Student: The target is ribonuclease E inhibitor RraB from Thalassotalea euphylliae: MSFPNDETGNVLQEMQQAGIELNEMHDVVFFQLFEQKAQAEQLVAHLQAVAPDMVVELHPDETPNVWDVDCTVRMVPSYEGIVAQEAEFEQLAAKFSGYNDGWGIEA

The starting nanobody, numbered sequentially, is: QVQLVESGGGLVQAGGSLRLSCAASGYIFLQHHDGWFRQAPGKEREGVAAMLESSGRPLYADSVKGRFTISRDKGKNTVYLQMDSLKPEDTATYYCAAKIRPHGGGYRYQWGQGTQVTVSS

The two are predicted to dock like this:
């Protein structure tokens, strides 16, 4: 399967070349980053209300004054699905002054 | 498996400059933030600079703001730390690190072995 020649497509191609079966359901983790803990807590509270089955973890980053919210989504990691999910998280994080910080597949 | 290899350390006079490089290898290029950390003898490891791709901005420790610049070459899978106006207090082992999510577990920082920077007065 070929992917677009962009950052997301290149990651998916590398995963496929590493033997990950991209046509199956995976736990895909989307990382959100905040520079204040209270803002990260607002995203967590929002997600607990609107997506109670989503696994959401809040923890401090190794970088000082940075807070991570890790959002796990069970999905087939298609190119279009990843792009759409990142766009949704970008909007949600921005409501609380946070940012997307990448994504990965949990095996 | 991701491997990080630092280079570019050395001995330099106060006021001088060094450029550190961190080459990443393995199957996944880093989509989340990469960073530089340092540890001087007898001190805790501290964050120095981070490249926050999603925010579009780097972060720096207060002690290095205006003197250090983090940058990234995605085509070479390499992260750099330009260190200018070096002071003896910058003497430390410098580590690059990448936040990754390996198969089969929670997240972790992948660390390089470190490169020594020594700034003489």
């Amino acid at each position: 399967m070929s992917f677009p020649n962009d950052e997301t497509g290149n990651v998916l191609q590398e995963m496929q070349q590493a033997g990950i079966e991209l046509n199956e359901m995976h736990d895909v983790v989307f990382f959100q980053l905040f520079e204040q803990k209270a803002q990260a807590e607002q995203l967590v509270a929002h997600l607990q209300a609107v997506a109670p089955d989503m696994v959401v973890e809040l923890h401090p980053d190794e970088t000082p004054n940075v807070w991570d919210v890790d959002c796990t989504v069970r999905m087939v990691p298609s190119y279009e699905g990843i792009v759409a999910q990142e766009a949704e998280f970008e909007q949600l994080a921005a409501k609380f002054s946070g940012y997307n910080d990448g994504w990965g597949i949990e095996a | 498996q991701v491997q990080l290899v630092e280079s570019g350390g050395g001995l330099v006079q106060a006021g001088g400059s060094l450029r550190l490089s961190c080459a990443a290898s393995g199957y996944i290029f880093l989509q989340h933030h990469d960073g530089w950390f340092r540890q001087a003898p007898g001190k805790e490891r501290e964050g120095v600079a981070a490249m926050l791709e999603s925010s579009g901005r780097p972060l720096y420790a207060d002690s290095v703001k205006g003197r250090f610049t983090i940058s990234r070459d995605k085509g070479k899978n390499t992260v750099y730390l330009q260190m200018d106006s070096l002071k003896p207090e910058d003497t430390a082992t410098y580590y690059c690190a990448a936040k990754i999510r390996p198969h089969g577990g929670g997240y972790r920082y992948q660390w390089g072995q470190g490169t020594q920077v020594t700034v003489s007065s």

Tutor: Every structure and outcome here is computed, and none has been confirmed by experiment.

Student: Would H103->P in the nanobody's CDR3 be predicted to make a stronger or weaker binder?

Tutor: Neither; predicted binding is comparable. The starting design, our parent for now, has no reliable placement on the target, and proline doesn't supply one.

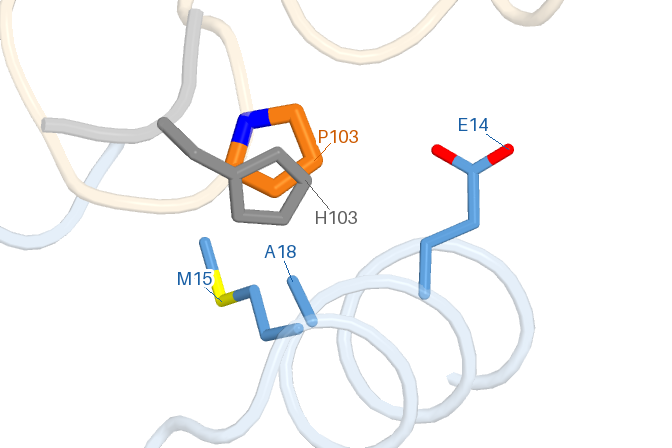
H103->P near target E14, M15 and A18, with the parent overlaid on the variant's pose; old side chains are gray, new ones orange and target residues blue. The close-ups each come from a single predicted structure, whose polar contacts are dashed; the text follows the consensus of the predictions, so the two can differ.

Student: What's the verdict on S55->Y and R57->Y in CDR2, with Y109->V in CDR3?

Tutor: Unfavourable, with weaker predicted binding. The placement remains uncertain, so no contact explains the drop.

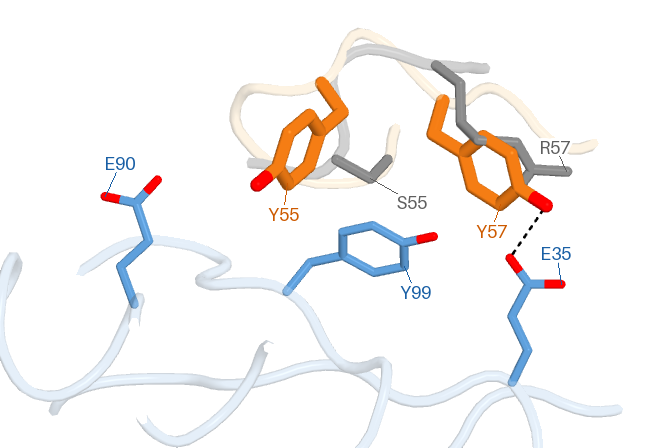
S55->Y and R57->Y with target E35, E90 and Y99.

Student: Is R57->F with CDR3's G106->D better, worse or the same?

Tutor: Worse, as modelled. The variant loses a positive charge and gains a negative one, which may suit this acidic target poorly, but it has no trustworthy pose to check.

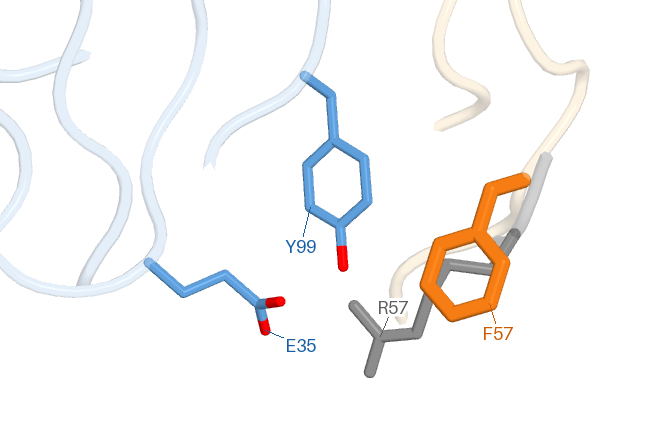
R57->F with target E35 and Y99.

Student: Should I prioritize R57->V with Y109->F?

Tutor: No; predicted binding falls, again without a settled pose. Each decline so far removes R57, though never alone.

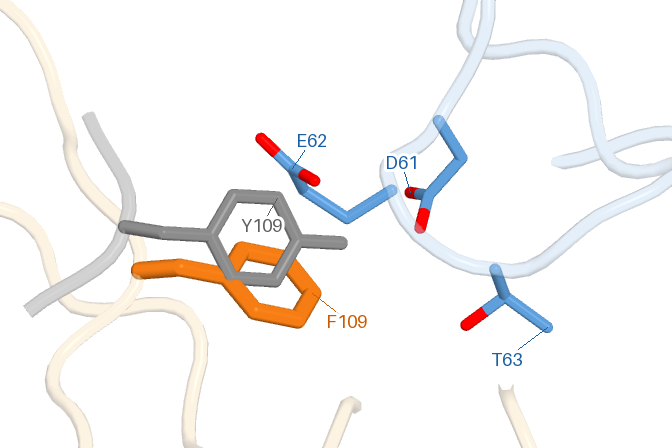
Y109->F with target D61, E62 and T63.

Student: Would S54->Q in CDR2, with H103->V and G105->K in CDR3, be expected to raise or lower binding?

Tutor: Neither, most likely. Contacts do emerge: Q54 rests against target N100, V103 meets target I20, and K105 grazes target E106. They bring no computed advantage.

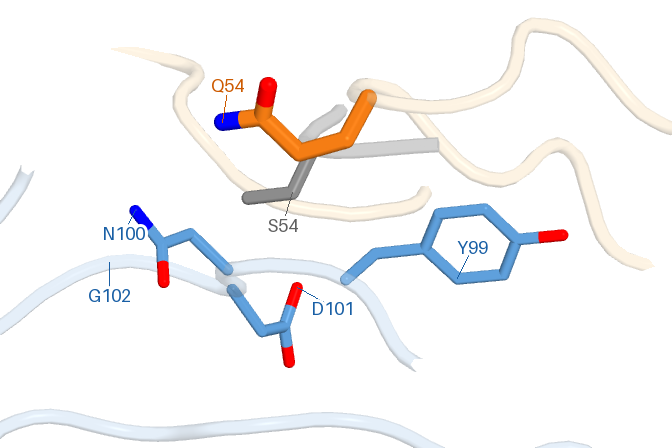
S54->Q with target Y99, N100, D101 and G102.

Student: Does E53->R in CDR2 give a stronger or weaker binder in the prediction?

Tutor: It's predicted to be about the same. Adding positive charge here isn't enough to fix the nanobody in place.

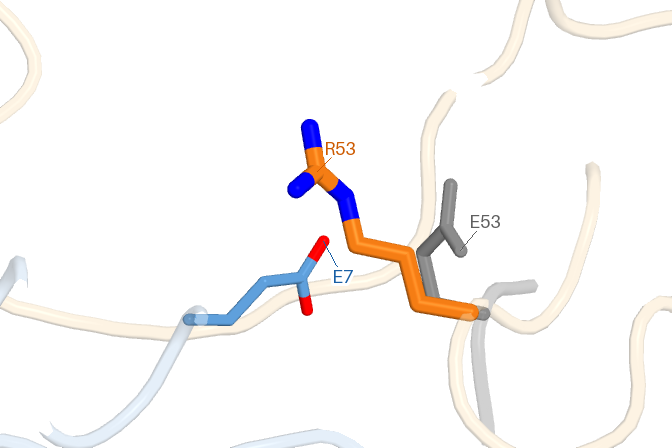
E53->R with target E7.

Student: What's the verdict on CDR1's I28->W, together with S55->D and G104->A?

Tutor: Neutral. Predicted binding is unchanged and the pose unresolved, so we keep the starting design.

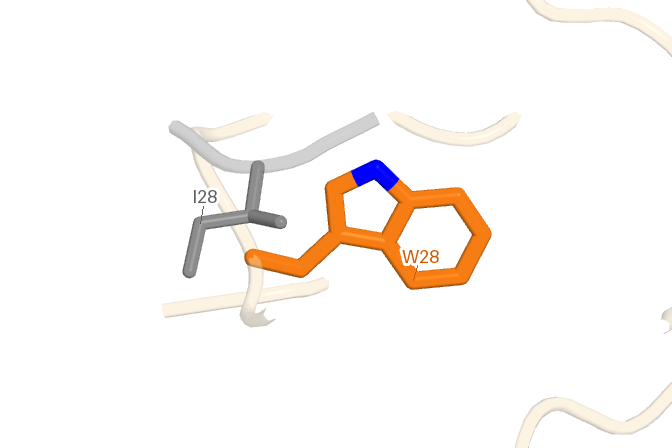
I28->W, with the parent overlaid on the variant's pose and no target residue near enough to draw.

Student: Are H32->R and H33->R in CDR1, with R101->F in CDR3, better, worse or the same?

Tutor: Far better in the prediction, and this becomes the parent. A defined interface appears. R33 forms salt bridges with target D61 and D101, hydrogen-bonds to target T63 and leans on target L33. F101 lies against the target's F31, D101 and G102, while R32 makes no lasting contact.

A long cation among carboxylates and an aromatic ring beside another both make chemical sense, but the substitutions arrive together, so the credit can't be divided.

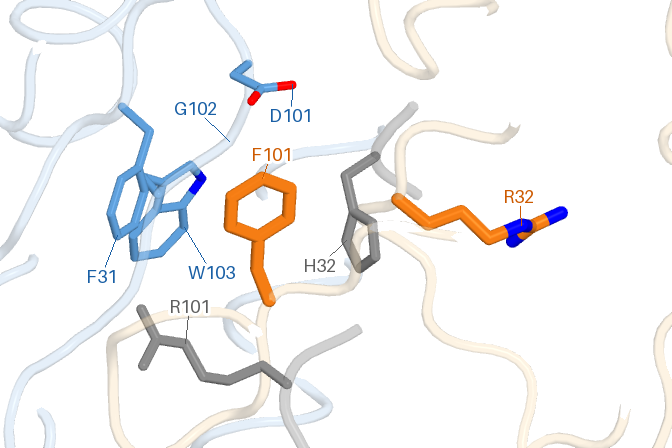
R101->F and H32->R with target F31, D101, G102 and W103.

Student: Should I prioritize S54->A with K99->R and I100->V in CDR3?

Tutor: No; expected binding drops. R99 keeps lysine's salt bridges to target D61, D68 and D101. Position 54 still only brushes the target, and 100 stays clear of it. Binder R33 gains target D68 but loses L33 and T63, and framework F37 also leaves T63. Those losses may matter, but the cause is unclear.

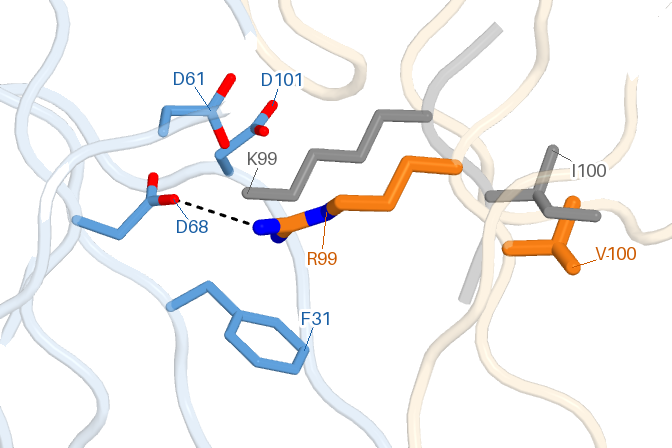
K99->R and I100->V with target F31, D61, D68 and D101.

Student: Would R33->Y, with S54->D and L59->P in CDR2, be predicted to raise or lower binding?

Tutor: Lower it sharply, by prediction, and the pose becomes unreliable again. Tyrosine cannot replace R33's salt bridges, aspartate adds negative charge near an acidic surface, and proline replaces a leucine that rested on target E35. Any of these could contribute.

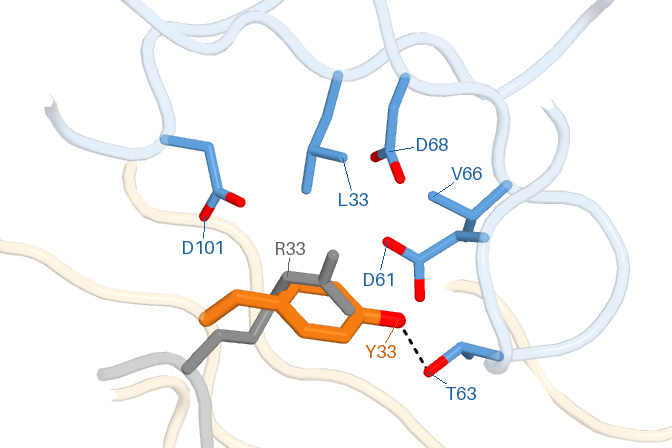
R33->Y with target L33, D61, T63, D68 and D101.

Student: As modelled, would you call CDR2's L52->A with K99->R stronger or weaker?

Tutor: Stronger, as computed, and both carry forward. L52 sat against target L33 and Y99, which alanine only skims. R99 bridges target D61 and D68 but lets go of D101. Binder R33 adds target D68 while losing L33 and T63, binder A50 meets target T63, and binder L30's backbone hydrogen-bonds to target E14.

The smaller residue may let the loops reseat. K99->R also appeared in a variant predicted to be weaker, so it isn't clearly helpful by itself.

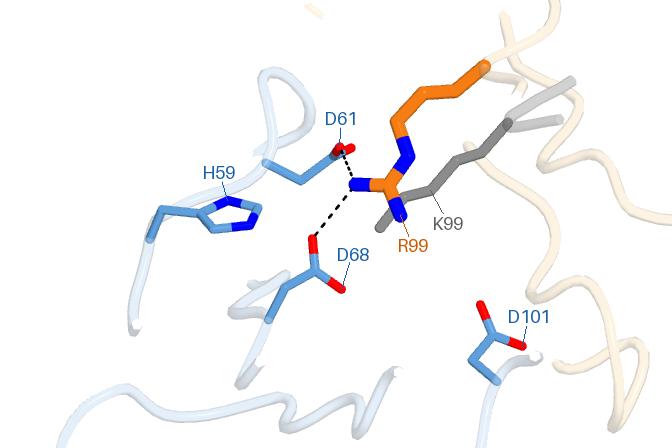
K99->R with target H59, D61, D68 and D101.

Student: What's the verdict on H103->P in this parent?

Tutor: Favourable: predicted binding improves, making this the new parent. Proline gives up histidine's hydrogen bond to target E14 but stays against target M15 and I20. Its nonpolar ring plausibly suits those neighbours and stiffens CDR3. The same substitution was neutral earlier, perhaps because there was no established interface to refine.

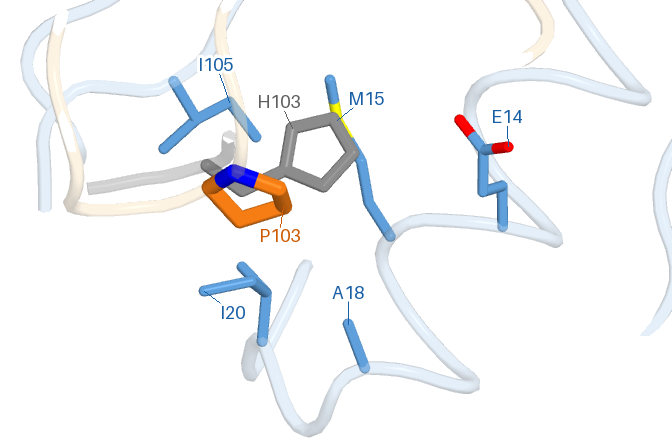
H103->P with target E14, M15, A18, I20 and I105.

Student: Is I28->T with S54->A better, worse or the same?

Tutor: Far worse, as modelled. Position 28 only grazes target E14 either way. Alanine keeps S54's backbone hydrogen bond to target D101 but loses the packing there and the bond to target G102's backbone. In CDR1, Y27 leaves target E14 and L30 leaves target N10. Either loop could be responsible.

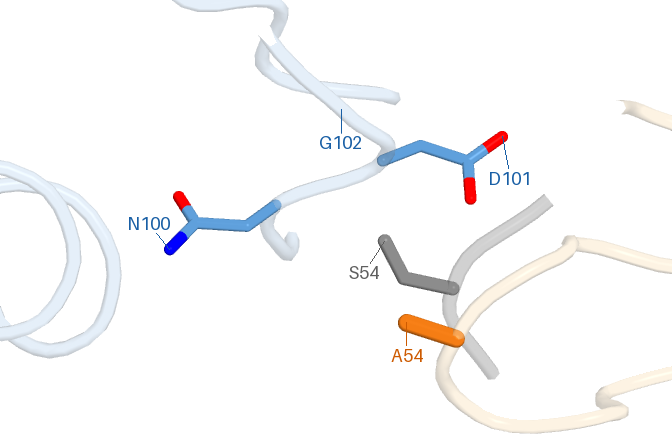
S54->A with target N100, D101 and G102.

Student: Should I prioritize R57->K alone?

Tutor: No; predicted binding falls steeply. Like arginine, lysine forms a salt bridge with target E35 and lies against target Y99, so its own contacts don't explain this. Nearby, binder S54 slips from target D101 toward N100. Arginine's broad, flat guanidinium group may hold CDR2 in a way lysine cannot.

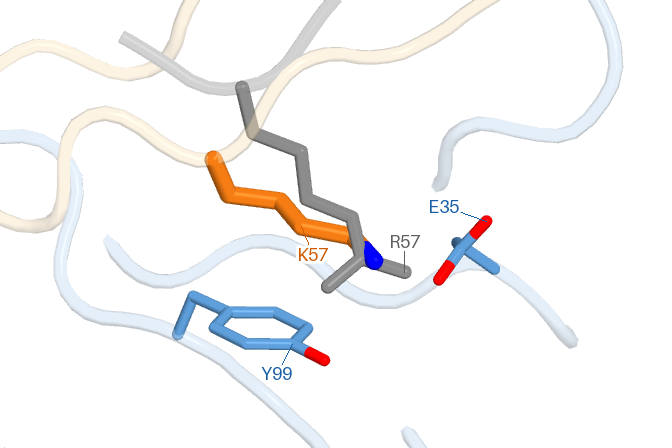
R57->K with target E35 and Y99.

Student: Would L30->T in CDR1 be expected to raise or lower binding?

Tutor: Neither, most likely, so the parent keeps leucine. Threonine retains contact with target N10 and V11 and the backbone bond to E14, touches E7, and adds a hydrogen bond to E14. Meanwhile binder Y27 loses its bond to target E14, and P103 leaves target I20. The gains and losses may cancel.

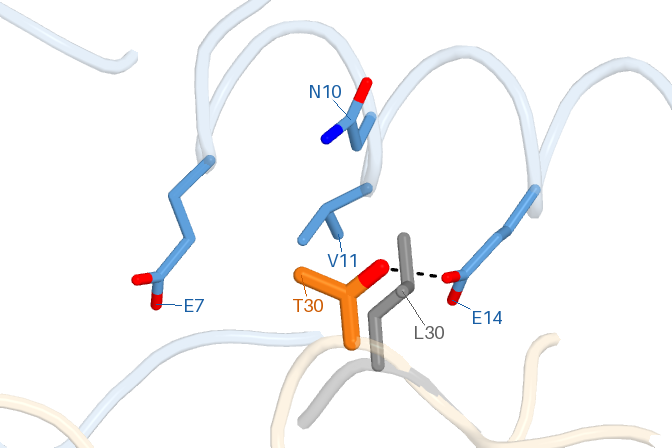
L30->T with target E7, N10, V11 and E14.

Student: Are D34->M in CDR1, S54->A and R57->K expected to make a stronger or weaker binder?

Tutor: A much weaker one, by prediction. Position 34 has no persistent target contact either way. A54 loses serine's bonds to target D101 and G102 and rests on N100. K57 adds a hydrogen bond to target Y99, but binder Y27 and L30 lose theirs to target E14. R57->K was costly alone, so the others needn't be at fault.

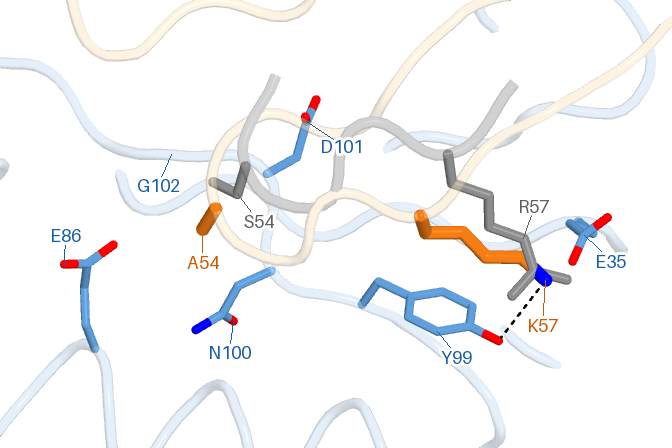
S54->A and R57->K with target E35, Y99, N100, D101 and G102.

Student: What's the verdict on I28->T alone?

Tutor: Very unfavourable, with much weaker predicted binding. I28 only brushed target E14, and threonine makes no stable contact. Yet binder L30 also loses its hold on target E14, suggesting that isoleucine supports CDR1's shape. This substitution could explain the earlier drop with S54->A.

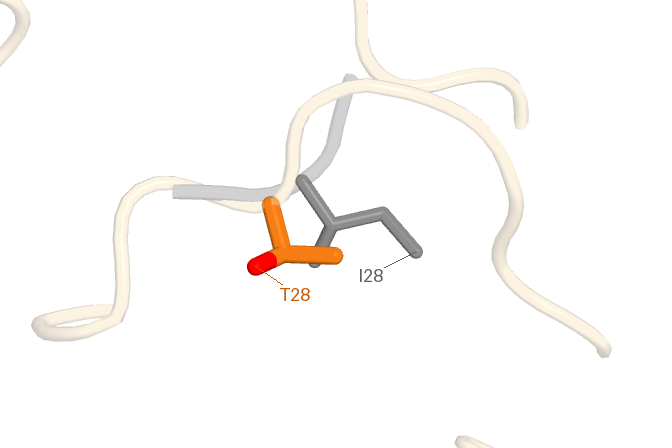
I28->T, with no target residue near enough to draw.

Student: Is E53->A with R57->L better, worse or the same?

Tutor: Far worse in the prediction. A53 keeps the backbone bond to target D101 and removes an acid that sat close to it, which ought to ease repulsion. L57 still touches target E35 and Y99 but cannot form the salt bridge. That loss is the likelier cause, though it isn't isolated.

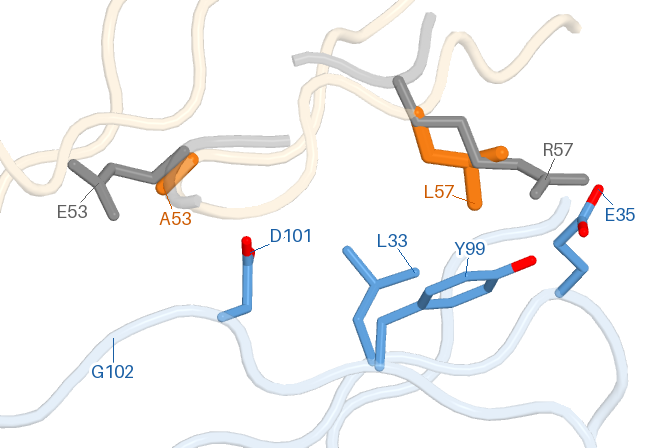
R57->L and E53->A with target L33, E35, Y99, D101 and G102.

Student: Should I prioritize R57->K with R108->E in CDR3?

Tutor: No; expected binding drops heavily. K57 again keeps target E35 and Y99, and position 108 has no regular contact before or after. Binder L30 loses packing against target E14, and A50 against target T63. The result resembles R57->K alone, leaving R108->E's effect unknown.

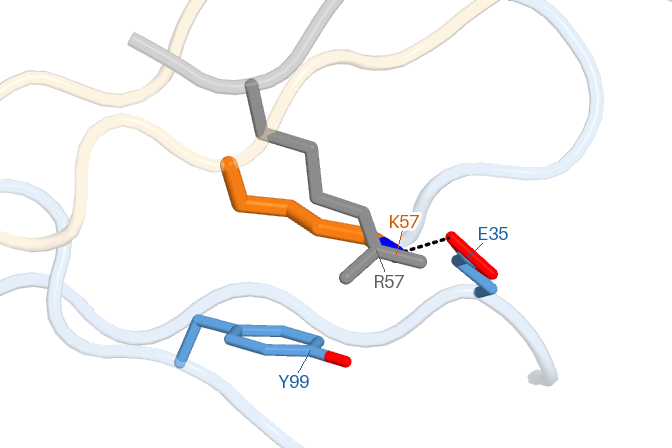
R57->K with target E35 and Y99.

Student: Which design comes out best overall?

Tutor: The one carrying H32->R, H33->R, L52->A, K99->R, R101->F and H103->P. It has a confidently modelled interface and far better predicted binding than the start.

Its sequence is: QVQLVESGGGLVQAGGSLRLSCAASGYIFLQRRDGWFRQAPGKEREGVAAMAESSGRPLYADSVKGRFTISRDKGKNTVYLQMDSLKPEDTATYYCAARIFPPGGGYRYQWGQGTQVTVSS

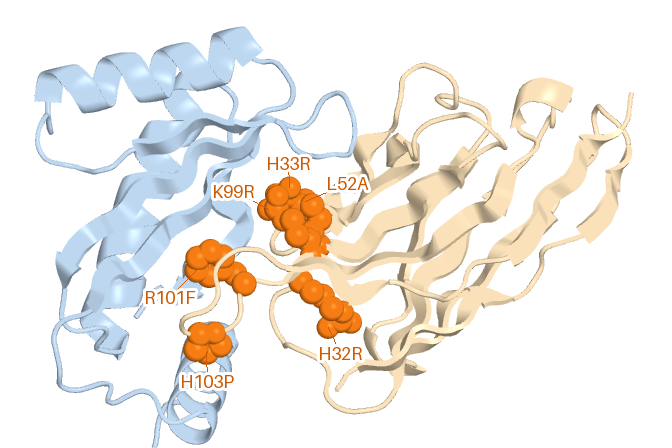
The final complex, with the target pale blue, the binder pale orange and side chains that differ from the start as orange spheres.

Student: What does this target want from a binder?

Tutor: The predictions favor well-placed positive charge beside nonpolar packing. Binder R33 and R99 engage target D61 and D68, with R33 also reaching D101. Position 57 favors arginine specifically, against target E35 and Y99.

In CDR3, aromatic F101 covers target V29 and F31, and compact P103 meets target M15 and I20. Binder Y107 and Y109 hydrogen-bond to target D70 and D61, respectively.

In CDR2, the best design has a small residue at 52, serine at 54 bonding to target D101 and G102, and leucine at 59 against target L33 and V66. In CDR1, Y27 and L30 hold the target helix around E14. Position 30 tolerates threonine, whereas 28 favors isoleucine over it despite scant contact.

The clearest things to avoid are R57->K and I28->T, each predicted to be very costly alone. Replacing R33 or S54 also looks risky, though that evidence comes only from combined substitutions.